A tryptophan, the only one in the site, lies among the hydrophobic and charged side chains that this target presents to a binder. The target is a PIN domain-containing protein from Cyclobacteriaceae, and the design is a 75-residue minibinder that meets it with two helices and the loop between them.

Target sequence: MKGVVFDTSIWIEYLKGNSEYFSICQELLENGRVWSLELIFAELFQGAKGKREMNLIMDYVSNVPLIDEPLLIIEAGMLSNELNLINEGVGLIDAVIIHSVRKNQLQLWTLDKKIRRVIGYDFLFRS

Starting binder: SAVEEARQQLRQAGEDILKYLAGLSDDPNPDGPASPEEEAELMRKYEAHRANKGEYKEIQRAMFRESEREERERQ

Predicted complex (target, then binder):
């Protein structure tokens, strides 16, 4: 069993209580399988619609471990250049997610077809 | 234990989502802006988490090991 990073879109579906995602996300969270990034939480805060969502996101910041190794963002920029990720429609934040997941031998749960195409089959979480 | 406390906090967060969706939140204006005091409290929570990040990582790893043990025992 590997740890799982939720892409921002998966977090959004969980926080909305979408029945397709909620129970699986909750199980993964309670079983200690979820890791995250400050950039993912930053995107969630950027879209938050008031104090309830701000407080809720902070509860997860406080209870989900962060991938925070030094040079991660710089390395992701180098990886994006090496793999031409911009030409694949993959922006820098997504490159940081891809690199962080691969370097830490985790899996990524994402619905983004562009990311799924480039990250490598063994790094994709399938529910 | 620290593992059970972390697991309970995550369980409570999920229950709070479901309570809000069912219209059971106690807050009369949950989608309103945070006050300066509420924002300061959010930042204190983050600072406390950052100050103890190694401890939280070990708690997460312990939760994961426990869940794997439970899965094997069900077989």
């Amino acid at each position: 069993m590997k740890g799982v990073v939720f892409d921002t879109s998966i977090w959004i579906e969980y926080l909305k209580g979408n029945s397709e995602y909620f129970s699986i996300c909750q199980e993964l969270l309670e079983n200690g399988r979820v890791w995250s990034l400050e950039l993912i939480f930053a995107e969630l805060f950027q879209g938050a619609k008031g104090k309830r969502e701000m407080n809720l996101i902070m509860d997860y910041v406080s209870n989900v471990p962060l991938i925070d190794e030094p040079l991660l963002i710089i390395e992701a920029g180098m990886l994006s250049n090496e793999l031409n990720l911009i030409n694949e429609g993959v922006g820098l934040i997504d490159a940081v997610i891809i690199h962080s997941v691969r370097k830490n031998q985790l899996q990524l749960w994402t619905l983004d077809k562009k990311i799924r195409r480039v990250i490598g089959y063994d790094f994709l979480f399938r529910s | 234990s620290a593992v059970e406390e972390a697991r309970q906090q995550l369980r409570q967060a999920g229950e709070d989502i479901l309570k809000y969706l069912a219209g059971l939140s106690d807050d009369p204006n949950p989608d309103g802006p945070a006050s300066p005091e509420e924002e300061a409290e959010l930042m204190r929570k983050y600072e406390a988490h950052r100050a103890n990040k190694g401890e939280y990582k070990e708690i997460q790893r312990a939760m994961f090991r426990e869940s794997e043990r439970e899965e094997r025992e069900r077989q």

All structures and binding effects here are computed predictions, with no experimental measurement behind them. Each trial makes one mutation in the running best, initially the starting binder. Target residues are identified as such, and all others belong to the binder.

Tyr20, in the first helix, rests against target Arg52. Does binding survive methionine in place of Tyr20? Yes, it is predicted to stay about level, so the mutation is left behind. Methionine keeps the contact and also reaches target Leu56, which suggests that a flexible hydrophobic chain can stand in for the ring.

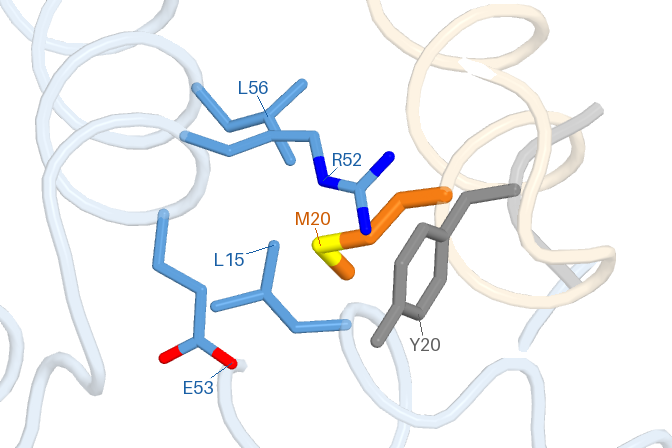
Methionine in place of Tyr20, with the old side chain gray, the new one orange, and target Leu15, Arg52, Glu53 and Leu56 blue. Only one of the repeated predictions is pictured each time, with dashes for its possible hydrogen bonds; only those that persist from model to model count as bonds in the text.

Gln9, also in the first helix, hydrogen-bonds to target Asn63. Would skipping asparagine in place of Gln9 mean missing a better binder? No, predicted binding is about the same. The shorter amide makes the same bond, so either length appears to fit.

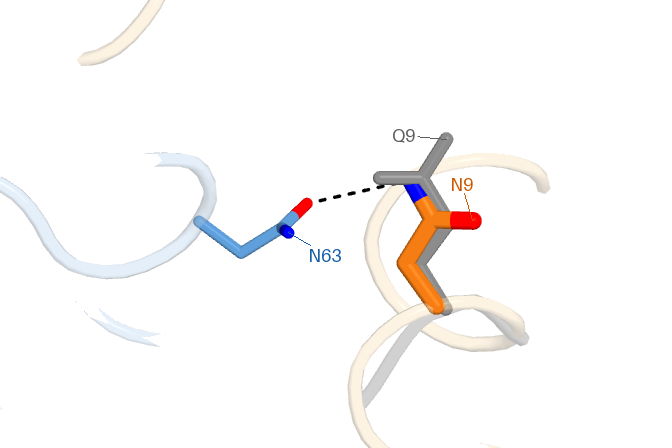
Asparagine in place of Gln9, beside target Asn63.

Ala13 sits in the first helix against target Tyr60. Would valine in place of Ala13 count as affinity maturation? No, computed affinity stays flat. Valine touches target Asp59 as well as the tyrosine, while Gln9 loses its hydrogen bond to target Asn63. Small gains and losses may cancel.

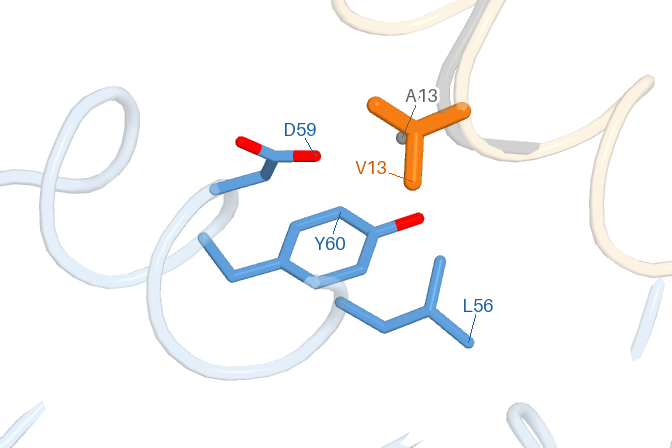
Valine in place of Ala13, with target Leu56, Asp59 and Tyr60.

Phe64, in the second helix, lies against target Met1 and Arg33. What would you anticipate from tyrosine in place of Phe64? Essentially no change is predicted. The new ring contacts target Trp35 instead, apparently exchanging one patch for another of similar value.

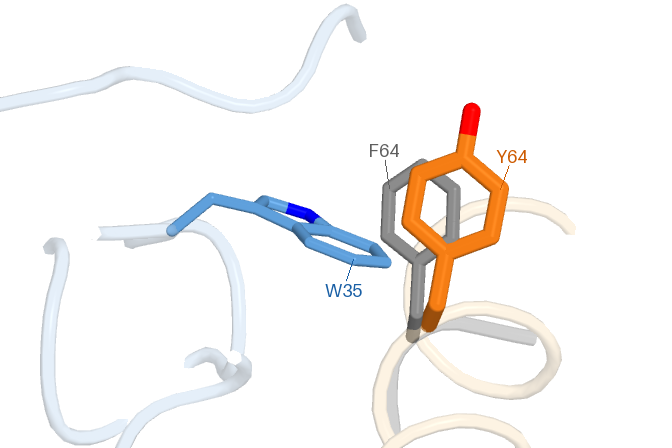
Tyrosine in place of Phe64 near target Trp35, with the old binder laid onto the new pose.

Arg61, in the second helix, only grazes target Trp35. Does binding hold up with tyrosine in place of Arg61? Yes, it holds about steady in the prediction. Tyrosine settles against the tryptophan, but this pairing of aromatic rings brings no clear advantage.

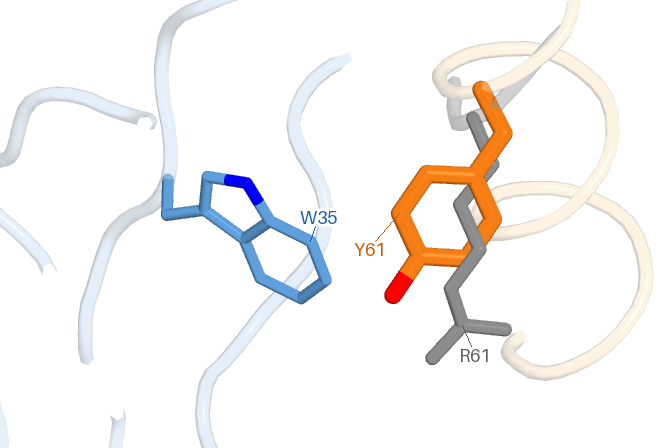
Tyrosine in place of Arg61, beside target Trp35.

Ser67, late in the second helix, hydrogen-bonds to the backbone of target Asn31. Would we overlook a better binder by dropping tyrosine in place of Ser67? No, modelled binding is much the same. The ring spreads over target Met1, Asn31 and Arg33, but the serine's bond disappears, as do bonds from His49 and Gln60 to the target backbone. Broader packing may merely repay those losses.

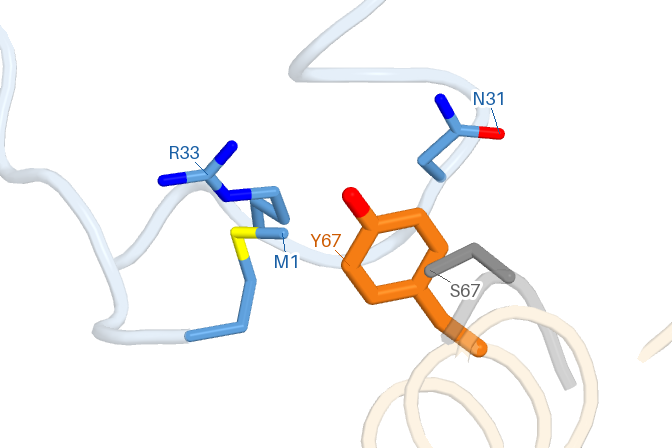
Tyrosine in place of Ser67, with target Met1, Asn31 and Arg33.

Leu18, in the first helix, leans on target Phe22. Does phenylalanine in place of Leu18 mature affinity? No, predicted affinity hardly moves. Phenylalanine keeps that partner and adds target Gly17, so leucine probably supplies enough hydrophobic surface already.

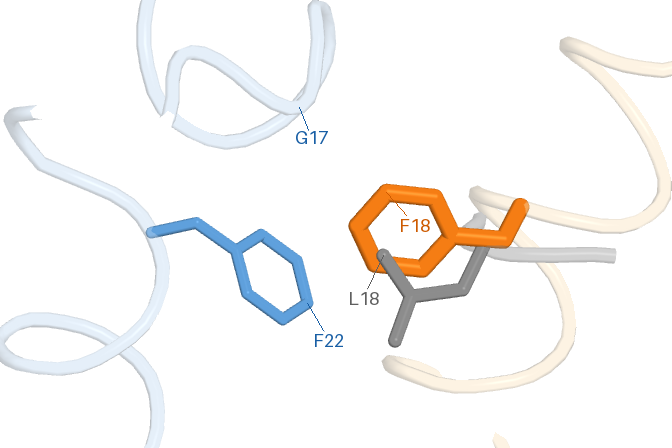
Phenylalanine in place of Leu18, with target Gly17 and Phe22.

The binder's Glu38, in the second helix, has only marginal contact with target Lys51. What should follow from glycine in place of Glu38? Computed binding is essentially unchanged. Glycine makes no lasting contact, while the backbone of loop residue Asn29 gains a hydrogen bond to that lysine. The glutamate seems to contribute little in this design.

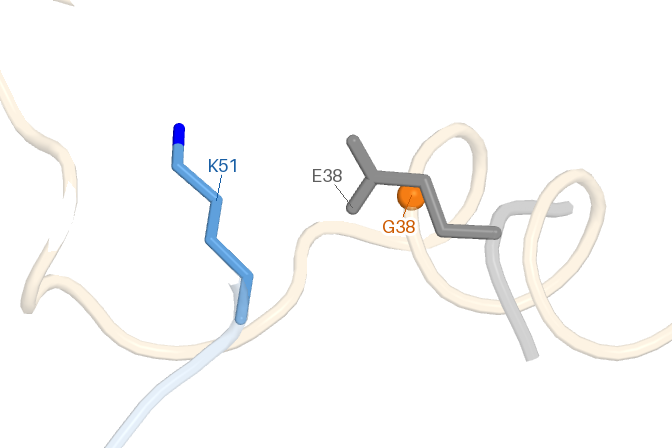
Glycine in place of the binder's Glu38, near target Lys51.

Leu10, in the first helix, nestles among target Leu29, Tyr60 and Asn63, and its backbone hydrogen-bonds to target Gln26. Does binding survive proline in place of Leu10 intact? No, it is predicted to weaken greatly, and the mutation is discarded. The variant cannot be placed reliably on the target, so its contacts are unknown. Proline lacks the amide hydrogen that helical bonding needs, and it probably distorts the helix while also removing leucine's packing.

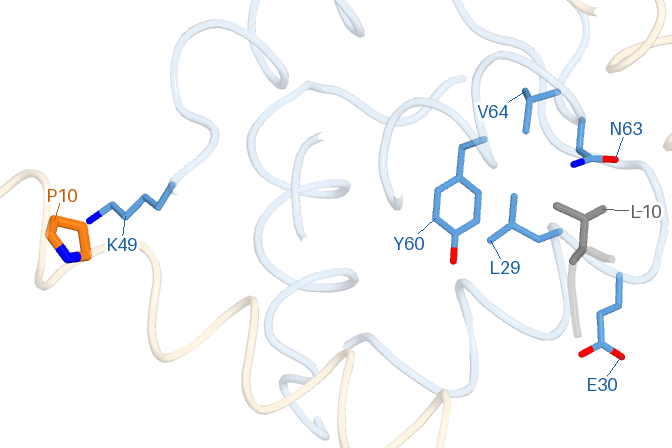
Proline in place of Leu10, laid onto the earlier design's pose, with target residues including Leu29, Tyr60 and Asn63.

Tyr56, in the second helix, just brushes target Ser62. Would passing over methionine in place of Tyr56 mean missing a better binder? Yes, it is predicted to bind better, and it becomes the running best. Methionine lies against target Asn63, perhaps because a flexible chain fits where a rigid ring cannot. Ala13 and Ile17 also gain contacts with target Tyr60, though these appear without benefit when methionine replaces Tyr20.

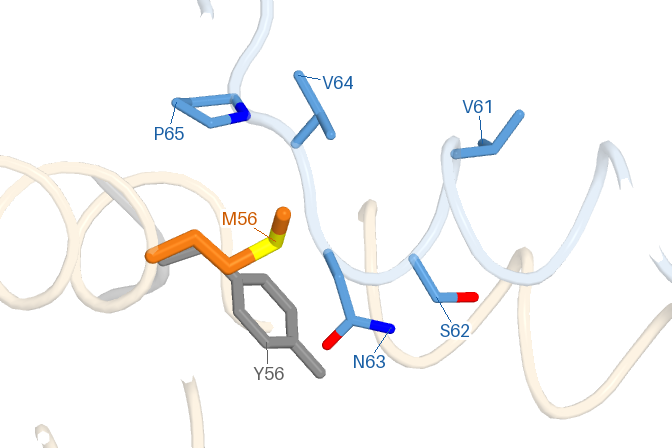
Methionine in place of Tyr56, with the target stretch from Val61 to Pro65.

Asp27, in the loop, forms a salt bridge with target Lys51. Is histidine in place of Asp27 an affinity-maturing mutation? No, predicted affinity erodes, so aspartate stays. Histidine loses the bridge and scarcely reaches target Arg52. A mostly neutral ring is probably a poorer match than an acid for this positively charged patch.

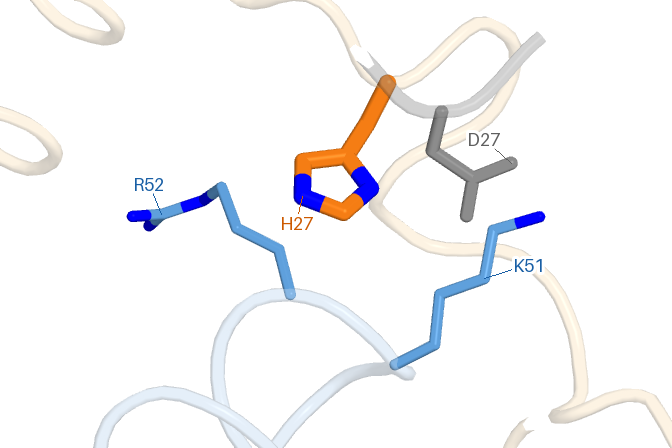
Histidine in place of Asp27, with target Lys51 and Arg52.

Glu68, toward the end of the second helix, touches target Met1. What would you expect of phenylalanine in place of Glu68? Essentially no change in modelled binding. The ring only skims the methionine, suggesting that this edge of the site offers little for a large hydrophobic group to cover.

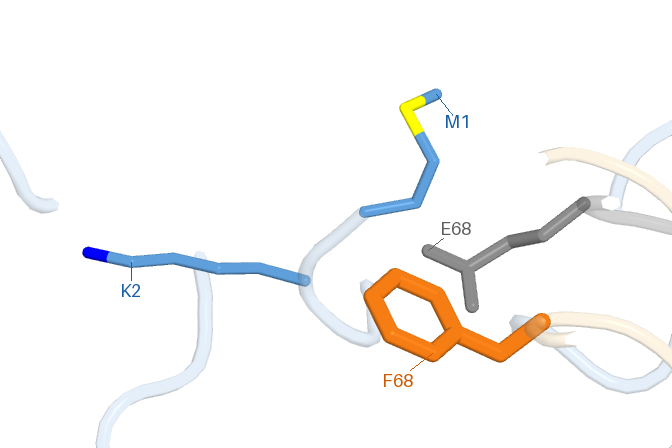
Phenylalanine in place of Glu68, with target Met1 and Lys2.

Gln60, in the second helix, hydrogen-bonds to the backbone of target Gly32 and Val34 and touches target Trp35 and Pro65. Can binding withstand phenylalanine in place of Gln60? Yes, it is predicted to remain intact, though without a gain to carry forward. The ring lies along target Asn63, Val64 and Pro65, and this packing may compensate for the missing hydrogen bonds.

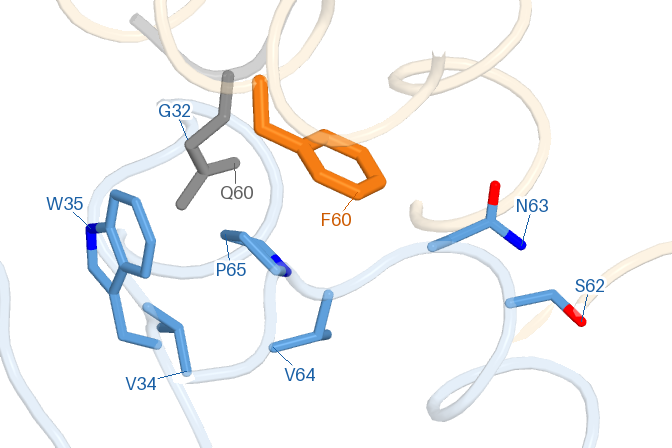
Phenylalanine in place of Gln60, with target residues including Gly32, Val34, Asn63, Val64 and Pro65.

Lys45, in the second helix, lies against target Met58 and forms a salt bridge with target Asp59. Would leaving out histidine in place of Lys45 cost us a better binder? No, predicted binding declines, and lysine stays. Histidine retains the methionine contact but not the bridge, pointing to lysine's charge and reach as the likely difference.

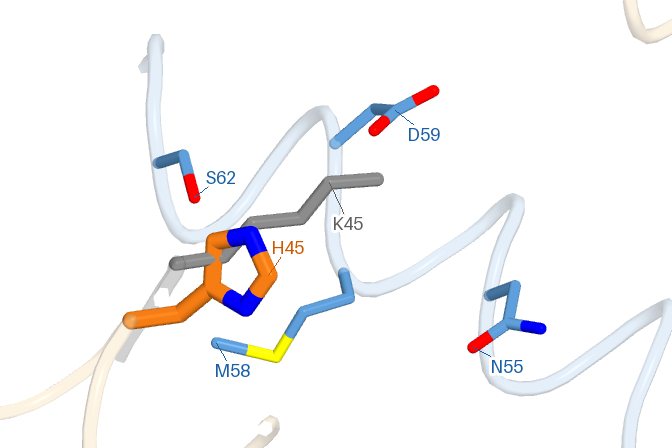
Histidine in place of Lys45, with target Asn55, Met58, Asp59 and Ser62.

Arg11, in the first helix, presses against target Glu30 and pairs with its charge. Would leucine in place of Arg11 mature affinity? No, computed affinity falls, so arginine is retained. Leucine still touches the glutamate but cannot form a salt bridge, which probably accounts for the decline.

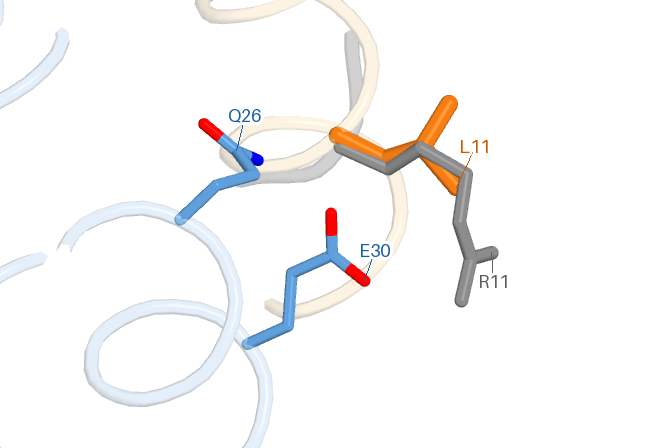
Leucine in place of Arg11, with target Gln26 and Glu30.

Asp16, in the first helix, sits close to another negative charge, target Asp59. What outcome would you anticipate for leucine in place of Asp16? Predicted binding is about the same. The likely repulsion is gone, but leucine makes only glancing contact with target Leu56, and Tyr20 loses its hydrogen bond to target Glu53. These effects may offset each other.

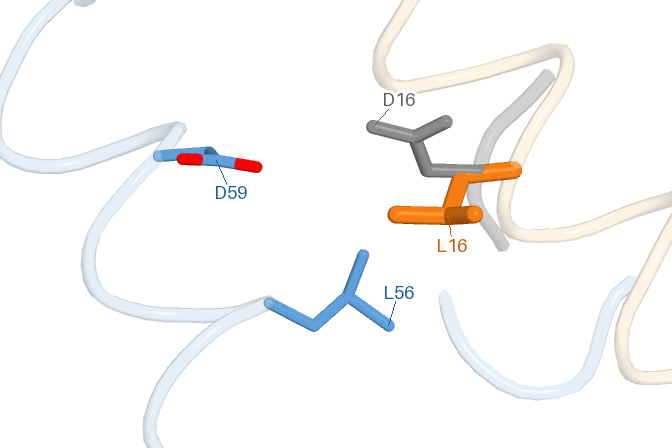
Leucine in place of Asp16, with target Leu56 and Asp59.

Ser25, in the loop, hardly reaches target Arg52. Does binding survive aspartate in place of Ser25? Yes, and it is predicted to improve, so Asp25 joins Met56 in the running best. Aspartate rests against the arginine and forms a salt bridge, while Pro30 gains a backbone hydrogen bond with target Lys51. Asp27 loses its bridge to that lysine, but the new arrangement appears to suit the basic patch better.

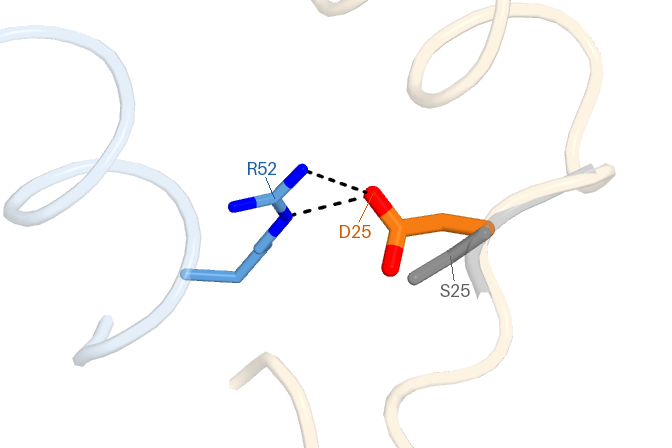
Aspartate in place of Ser25, beside target Arg52.

His49, in the second helix, hydrogen-bonds to the backbone of target Val61 and contacts target Val61, Ser62 and Leu66. Would dropping alanine in place of His49 mean missing a better binder? Yes, predicted binding is far better, and this variant becomes the running best. Alanine only grazes target Val61 and Ser62, while Asp27 gains contact with target Arg52. The contacts do not explain so large a gain. Histidine may crowd the interface or be costly to bury, and alanine may also stabilize the helix.

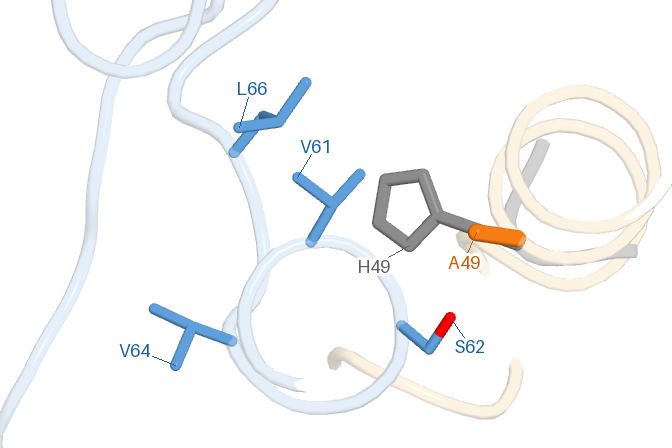
Alanine in place of His49, with target Val61, Ser62, Val64 and Leu66.

The best design overall carries methionine in place of Tyr56, aspartate in place of Ser25 and alanine in place of His49. It is predicted to bind far better than the start, and its interface is modelled with confidence.

Final binder: SAVEEARQQLRQAGEDILKYLAGLDDDPNPDGPASPEEEAELMRKYEAARANKGEMKEIQRAMFRESEREERERQ

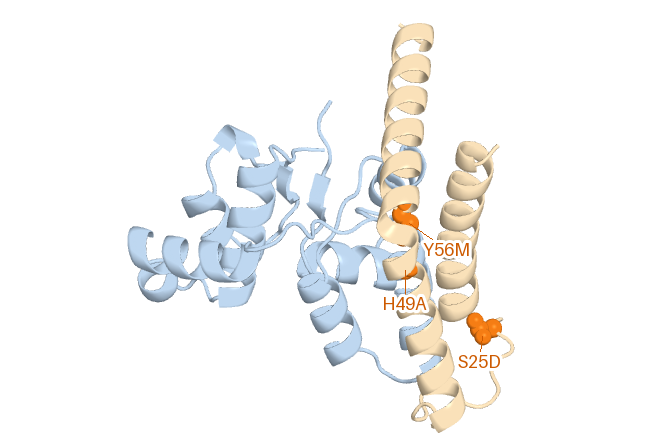
The whole final complex, with the target pale blue, the binder pale orange and the side chains that differ from the start as orange spheres.

The predictions favor a binder that complements this target's charges. That means acidic loop residues at positions 25 and 27 facing target Lys51 and Arg52, and arginine at position 11 for target Glu30. Lysine is preferred to histidine at position 45, although its bridge to target Asp59 is absent from the final model. In the first helix, Leu10, Ala13, Ile17 and Leu18 cover a largely hydrophobic surface that includes target Phe22, Leu29 and Tyr60. In the second, the predictions favor a small side chain at position 49, opposite target Val61 and Ser62, and flexible methionine at position 56, beside target Asn63 and Val64.

They argue against proline at position 10, histidine at position 49 and giving up the charges at positions 11, 27 and 45. New aromatic rings at positions 60, 61, 64, 67 and 68 are tolerated but bring no clear predicted gain, even when they reach the target's tryptophan.